Mutating a minibinder against a lipid-binding protein

A tyrosine that follows two glycines in a loop is the landmark of this site on the target, a lipid-binding protein. Nearby lie more aromatic side chains and several aspartates. The binder was a helical minibinder of 88 residues.

Target sequence: MKKIVYILVAFAFAFSSCRKDEVEAGGTNVQEMAGEFWVQANDGDDSFYKITTFNTASNSSTQMWLKEEDYGYQTLVNVNLTDGTFSQPNGTDITGGYIAKPIVITAGKIVKNGTKAPGSGVPTDLITFTATFSNASGNNQVTYTGYRRTKFLSDDH

Starting binder: SIPKQVKALRKQLNKVIKQKPFQPKQRTMQQLQQIKQQLQQLLKQVLQMMKQNPNMSPKDKKLMNLYKNELKMKIEFIEEQQEELRKQ

A model of the two together, with the target as the first chain:
Amino acid sequence: MKKIVYILVAFAFAFSSCRKDEVEAGGTNVQEMAGEFWVQANDGDDSFYKITTFNTASNSSTQMWLKEEDYGYQTLVNVNLTDGTFSQPNGTDITGGYIAKPIVITAGKIVKNGTKAPGSGVPTDLITFTATFSNASGNNQVTYTGYRRTKFLSDDH
Amino acid sequence: SIPKQVKALRKQLNKVIKQKPFQPKQRTMQQLQQIKQQLQQLLKQVLQMMKQNPNMSPKDKKLMNLYKNELKMKIEFIEEQQEELRKQ
């Protein structure tokens, strides 16, 4: 009886959060494309910005969330787990950031060990994608390039 | 500089939008108005720089257009947010 309660509590705790550090390995269908990344945008500044990708509440194998913390958006993207690509031809930002409607994500790709982290030099995943924002006043297209966050402090921003 | 000012205003706007459900709508309206005025001032600077420097490099022209368009889009976004708040 006590062991069953302990197991249920531990299981509930493991699945109770959608925080970036608490995605359980093997618990989501998009785990290979999920995580935290540091990217630079082609917008005239060399600052690094955080990208977070994570599973939907339904644990979809064909969609994931893409959250961008500089321009301030979160949109659903379609994924292809076989080739590590993602896109969204007509996304809706759910966080209420500045972004115009729709948000379009193109050329999304995560390449396993496709780059080296800039501080430590360790192999890590490459991420690239293009976001297009528009409204009645104009549109912009921003291309992001970056790397999956490592455990080394010299790679964090 | 223009890139740093744009990024600073981007951060201020994102903060106001995140705070919106946790503060009175009057405070949000005032914060949005202040950010809008700063965006409008910066847009004037960008437009004036482009007018005064018609021979800037193709790379610099693309960058100035990127900022011009972002500033215009953010001003429209703020106006939409203010209109939605008036309807509440």

Nothing here was measured: the structures and outcomes are all computed predictions.

At the start, binder helix 1 offered Lys7 and Arg10 to the target's Asp43 and Asp70. Helix 3 ran from the target's Asp43 to the loop tyrosine, Tyr98. Each variant was made from, and compared with, the best design up to that point, called the parent.

Variant 1. L66M ranked better. Like the leucine before it, methionine in helix 3 lay against the target's Asp43 and Asn140 and made a backbone hydrogen bond to Asn140. These unchanged contacts do not explain the gain. The mutation was carried forward.

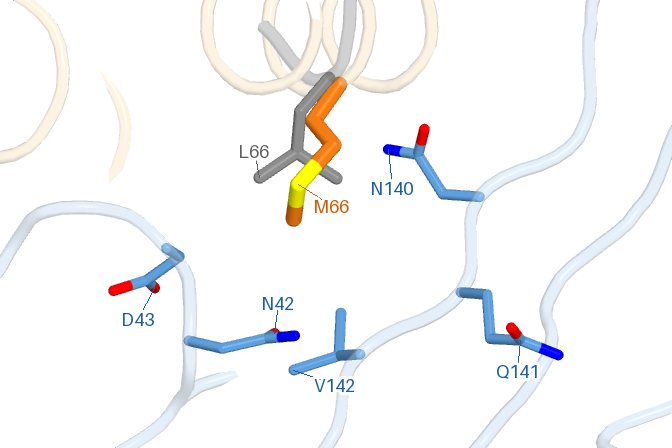
L66M near target Asp43 and Asn140, with the old side chain gray, the new one orange and target residues blue. Dashes in these pictures mark polar contacts in a single prediction; the text counts only contacts that most of the models share.

Variant 2. K7R sent computed binding sharply up. Lys7 in helix 1 had formed salt bridges with the target's Asp43, Asp45 and Asp70. Arginine kept only the bridge to Asp70, still rested on Tyr49, and added a hydrogen bond to Ser47. Elsewhere, binder Pro3 met target Asp45, and binder Lys74 hydrogen-bonded to target Tyr98. Arginine's flat guanidinium group can donate hydrogen bonds in several directions, which may suit a spot combining an acid, a hydroxyl and a ring. This variant became the parent.

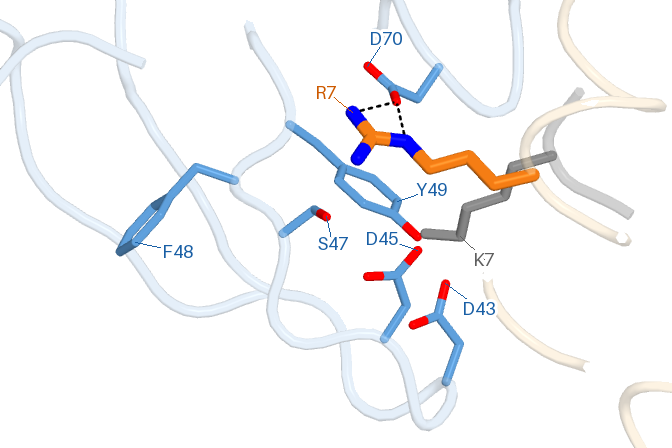
K7R among target Asp43, Asp45, Ser47, Tyr49 and Asp70.

Variant 3. E76F had a strongly negative predicted effect. Glu76 in helix 3 had touched the target's Ala136 and hydrogen-bonded to both the backbone and side chain of Ser137. The variant could not be placed reliably on the target. Phenylalanine's ring cannot replace those bonds, a plausible reason for the drop, and the parent stayed.

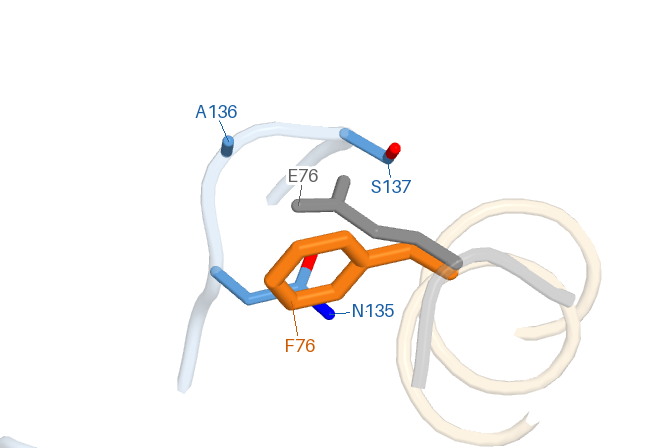
E76F overlaid on the parent's pose, beside target Ala136 and Ser137.

Variant 4. N14D ranked far worse and yielded no dependable binding geometry. Asn14 in helix 1 had hydrogen-bonded to the backbone of target Asp70. Aspartate is nearly the same shape, but it lacks the amide's donor group and brings negative charge toward an acidic residue. Either could account for the result. Asn14 was retained.

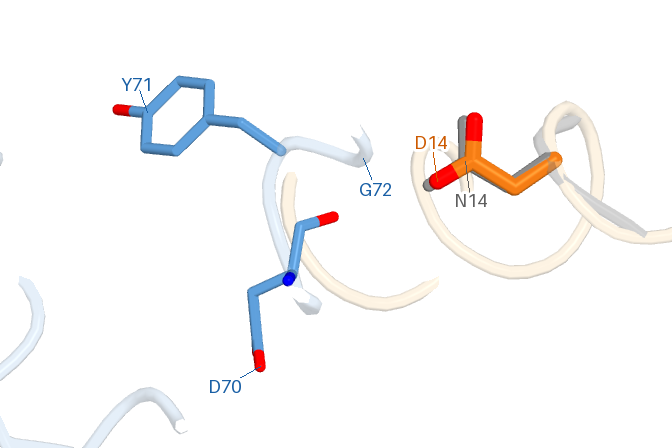
N14D overlaid on the parent's pose, near target Asp70 and Tyr71.

Variant 5. F77L made the modelled interaction much weaker. Phe77 in helix 3 had covered the target's Gly97 and Tyr98, whereas the leucine variant's placement was uncertain. Glycine leaves the backbone exposed, and a flat ring probably lies across it and the neighbouring tyrosine better than a branched chain can. The mutation was dropped.

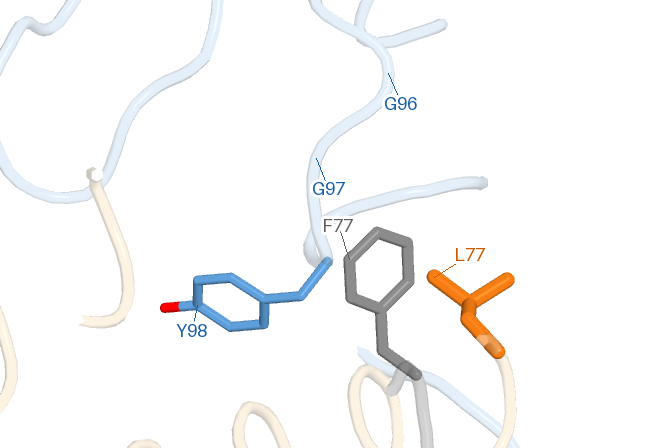
F77L overlaid on the parent's pose, by target Gly97 and Tyr98.

Variant 6. K74M raised computed binding. Lys74 in helix 3 had both leaned on target Tyr98 and hydrogen-bonded to it, and methionine kept only the packing. Binder Arg10 now touched and hydrogen-bonded to Tyr98, and binder Asn14 reached the backbone of target Tyr71, although binder Met73 lost its contacts with target Ser134 and Gly138 and a backbone bond to Asn135. Removing the lysine's charge may have let Arg10 approach the tyrosine. This was the new parent.

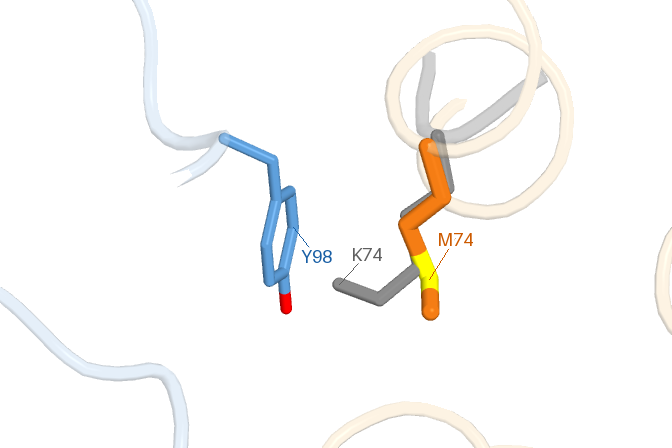
K74M next to target Tyr98.

Variant 7. R10F drove computed binding far down. Arg10 in helix 1 had lain against the target's Asp70, Tyr71 and Tyr98, with a salt bridge to Asp70 and a hydrogen bond to Tyr98. The binder now adopted a different pose, with phenylalanine against both tyrosines and target Ile99, Phe133 and Asn135. Nonpolar contact apparently could not stand in for the polar bonds, so Arg10 stayed.

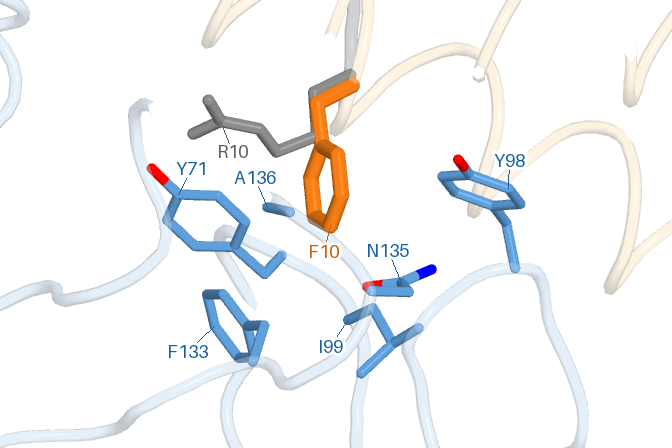
R10F with the parent overlaid on the variant's pose, among target Tyr71, Tyr98, Ile99 and Phe133.

Variant 8. R7E ranked much worse, with no trustworthy model of the complex. Arg7 had engaged the target's Ser47, Tyr49 and Asp70. Reversing the charge rules out the salt bridge to Asp70 and probably creates repulsion from the surrounding aspartates. The parent was unchanged.

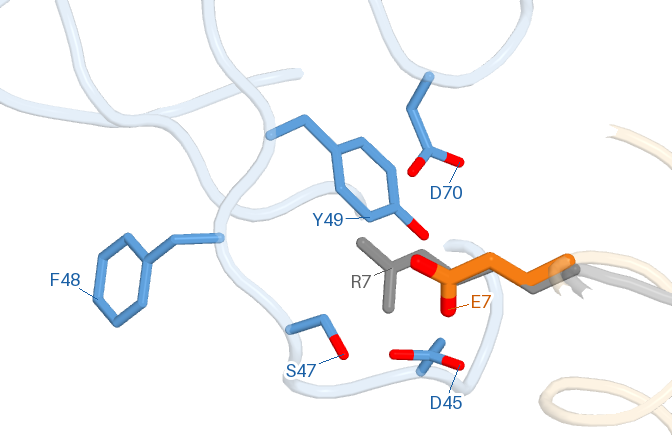
R7E overlaid on the parent's pose, near target Asp45, Ser47, Tyr49 and Asp70.

Variant 9. E70D left computed binding about level. The binder's Glu70, in helix 3, had touched target Tyr71 and Tyr98 and hydrogen-bonded to the latter. The shorter aspartate lost Tyr71 but preserved the packing and bond with Tyr98, suggesting that Tyr98 is the more important partner here. With no clear gain, glutamate remained.

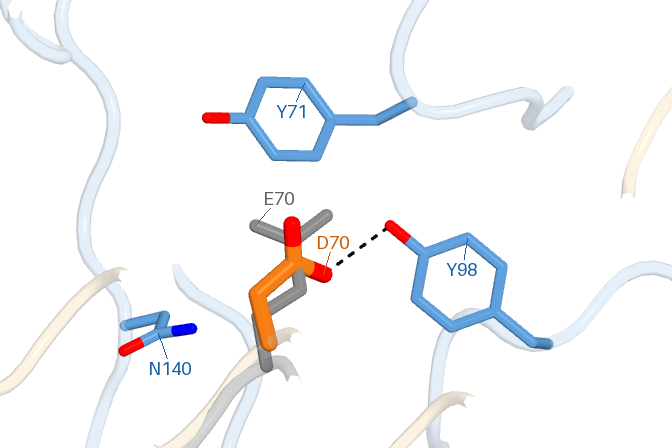
The binder's E70D beside target Tyr71, Tyr98 and Asn140.

Variant 10. L13K weakened the modelled interaction greatly. Leu13 in helix 1 had supplied a nonpolar surface against target Tyr98, and no reliable pose emerged with lysine. A charged group may be costly to bury there, especially near the binder's own Arg10. The mutation was discarded.

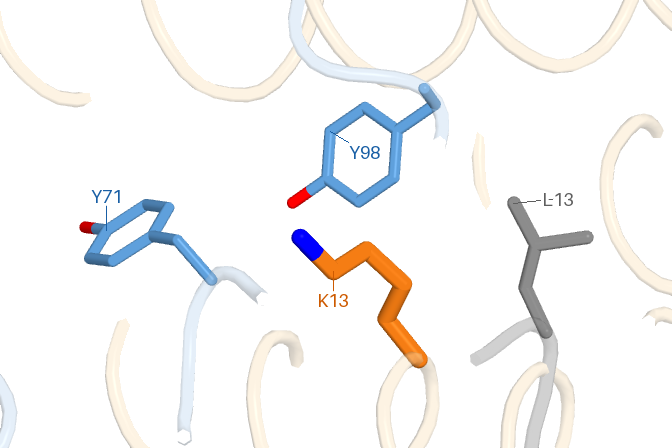
L13K overlaid on the parent's pose, near target Tyr71 and Tyr98.

Variant 11. R10M ranked far below the parent, and the binder's position on the target was left in doubt. Methionine is long and flexible like arginine, but cannot reproduce the salt bridge to target Asp70 or the hydrogen bond to Tyr98. Reach alone seemed insufficient, and arginine was kept.

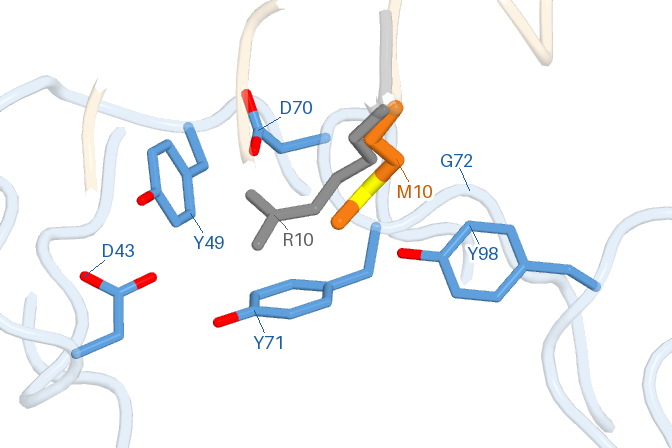
R10M overlaid on the parent's pose, among target Asp70, Tyr71 and Tyr98.

Variant 12. R10Y+M66Y+M73H had a large negative predicted effect. The pose shifted, and binder Tyr10 lay on the target's Tyr71, Tyr98 and Ile99 without arginine's polar bonds. Binder Tyr66 only grazed target Asn140, where methionine had engaged both it and Asp43. At binder position 73, histidine kept methionine's packing on target Tyr98 and Asn135, traded Ile99 for Ala136, and hydrogen-bonded to Tyr98. Binder Lys11 picked up a salt bridge to target Asp70, while binder Arg7 lost target Ser47. The drop cannot be assigned to any one mutation, and none was kept.

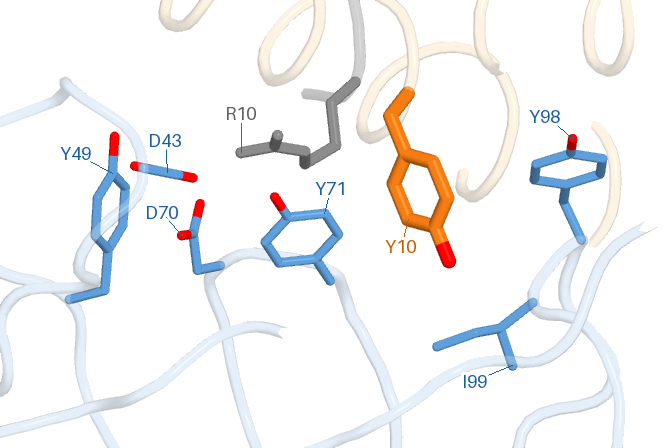
R10Y, from the combined variant, near target Asp70, Tyr71, Tyr98 and Ile99.

Variant 13. P3A+K62R+M66L made the modelled interaction stronger. In helix 1, Pro3 had touched target Gly44, and alanine reached Asp45 as well. In helix 3, Lys62 had lacked a lasting partner, whereas arginine rested on target Asn42 and hydrogen-bonded to its backbone. Position 66 returned to leucine with the same contacts as methionine. The new contacts could explain the gain, but no mutation was tested alone in this parent. All three were carried forward.

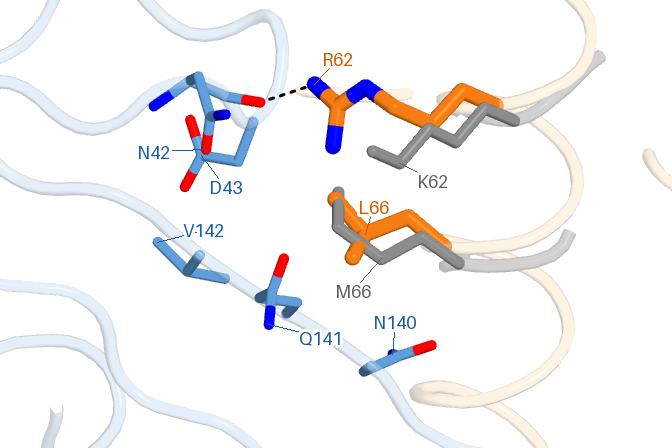
M66L and K62R near target Asn42, Asp43 and Asn140.

Variant 14. E70Y lowered computed binding steeply. Tyrosine at binder position 70 lay against the target's Ile99 and Asn140, abandoning glutamate's contacts with Tyr71 and Tyr98. Binder Arg7 and Arg10 both lost packing on target Asp70, and Arg10 lost its salt bridge. New contacts, such as binder Leu66 with target Val142, did not compensate. Since aspartate had been tolerated, the ring's bulk or the missing carboxylate may have unsettled this cluster. Glutamate stayed.

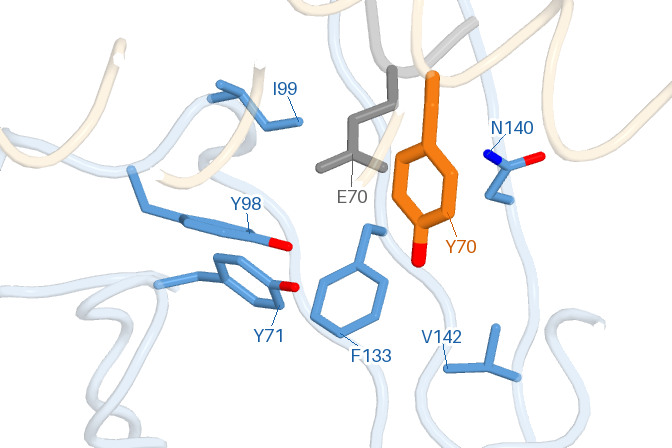
The binder's E70Y among target Tyr71, Tyr98, Ile99 and Asn140.

Variant 15. R10E ranked far worse. In this parent, Arg10 formed a salt bridge to target Asp70 and hydrogen-bonded to both Tyr71 and Tyr98. With glutamate the binder took another pose, pairing the new acid with target Lys101. Like charges would probably clash at Asp70, and the substitute salt bridge did not make up the loss. The variant was set aside.

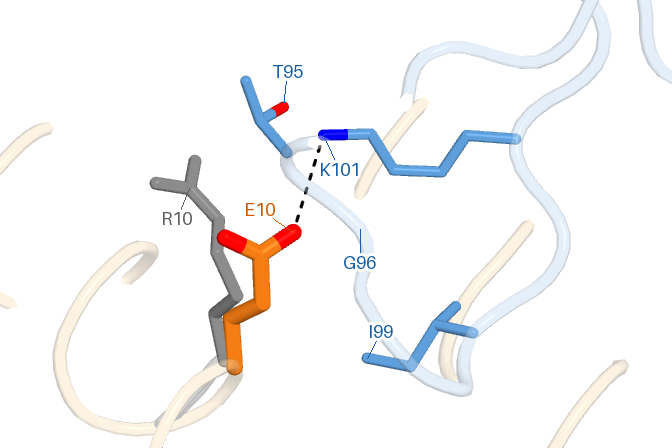
R10E with the parent overlaid on the variant's pose, near target Ile99 and Lys101.

Variant 16. L63A brought computed binding down. Leu63 in helix 3 had packed against the target's Asp43 and Gly44, which alanine scarcely reached. Binder Arg62 gained hydrogen bonds to target Asn42 and Gln141, but binder Ala3, Arg10 and Asn14 lost contacts with target Gly44, Tyr71 and Asp70, respectively. Leucine's bulk likely helps seat both helices, and it was retained.

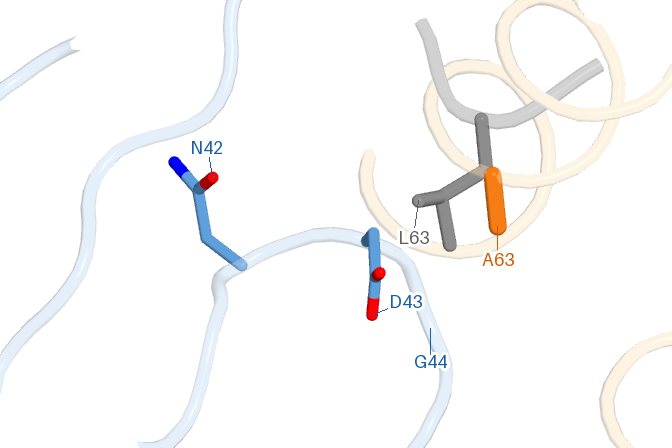
L63A beside target Asn42, Asp43 and Gly44.

Variant 17. R10I gave a much weaker modelled interaction. Isoleucine still touched target Tyr71 and Tyr98, but lost arginine's hydrogen bonds to them and its salt bridge to Asp70. Binder Arg7 exchanged its bond to target Ser47 for a salt bridge to Asp43, and binder Asn14 swapped the backbone of target Asp70 for that of Tyr98. Packing on the rings again seemed inadequate without the polar bonds, and the parent stood.

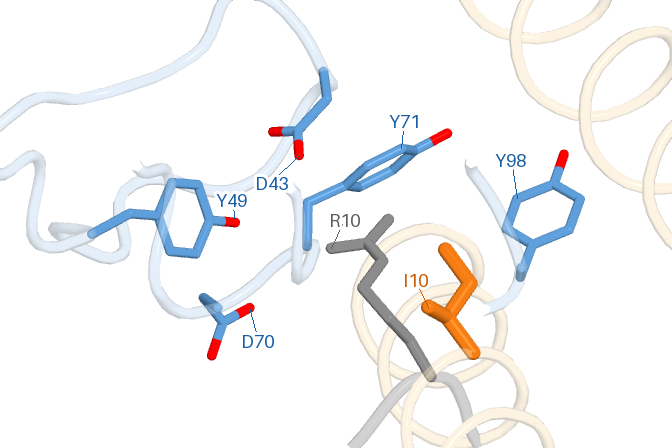
R10I among target Asp70, Tyr71 and Tyr98.

Variant 13 was the best design overall. It carried P3A+K7R+K62R+K74M relative to the start, ranked far better, and had a confidently predicted interface.

Final binder: SIAKQVRALRKQLNKVIKQKPFQPKQRTMQQLQQIKQQLQQLLKQVLQMMKQNPNMSPKDKRLMNLYKNELKMMIEFIEEQQEELRKQ

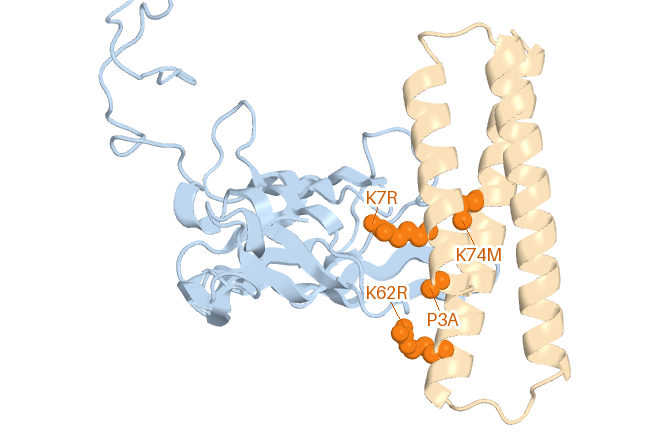
The final complex, with the target pale blue, the binder pale orange and side chains that differ from the start as orange spheres.

For this target, the predictions favor arginines at binder positions 7 and 10, both paired with target Asp70. Arg7 also reaches the target's Ser47 and Tyr49, and Arg10 its Tyr71 and Tyr98. Around target Tyr98, they favor nonpolar binder residues: Leu13, Met74 and an aromatic Phe77. Binder position 70 suits either acid, and position 14 a neutral amide that can bond to the target backbone.

Along the target's Asp43, Gly44 and Asn140, they favor leucine's bulk at binder position 63 and accept leucine or methionine at 66. Binder Ala3 and Arg62 have support only as part of a combination. Glutamate was preferred to phenylalanine at 76, although it made no steady contact in the final model.

The predictions argue against acids at binder positions 7, 10 or 14, nonpolar replacements for Arg10, lysine at 13, tyrosine at 70, and smaller side chains at 63 or 77.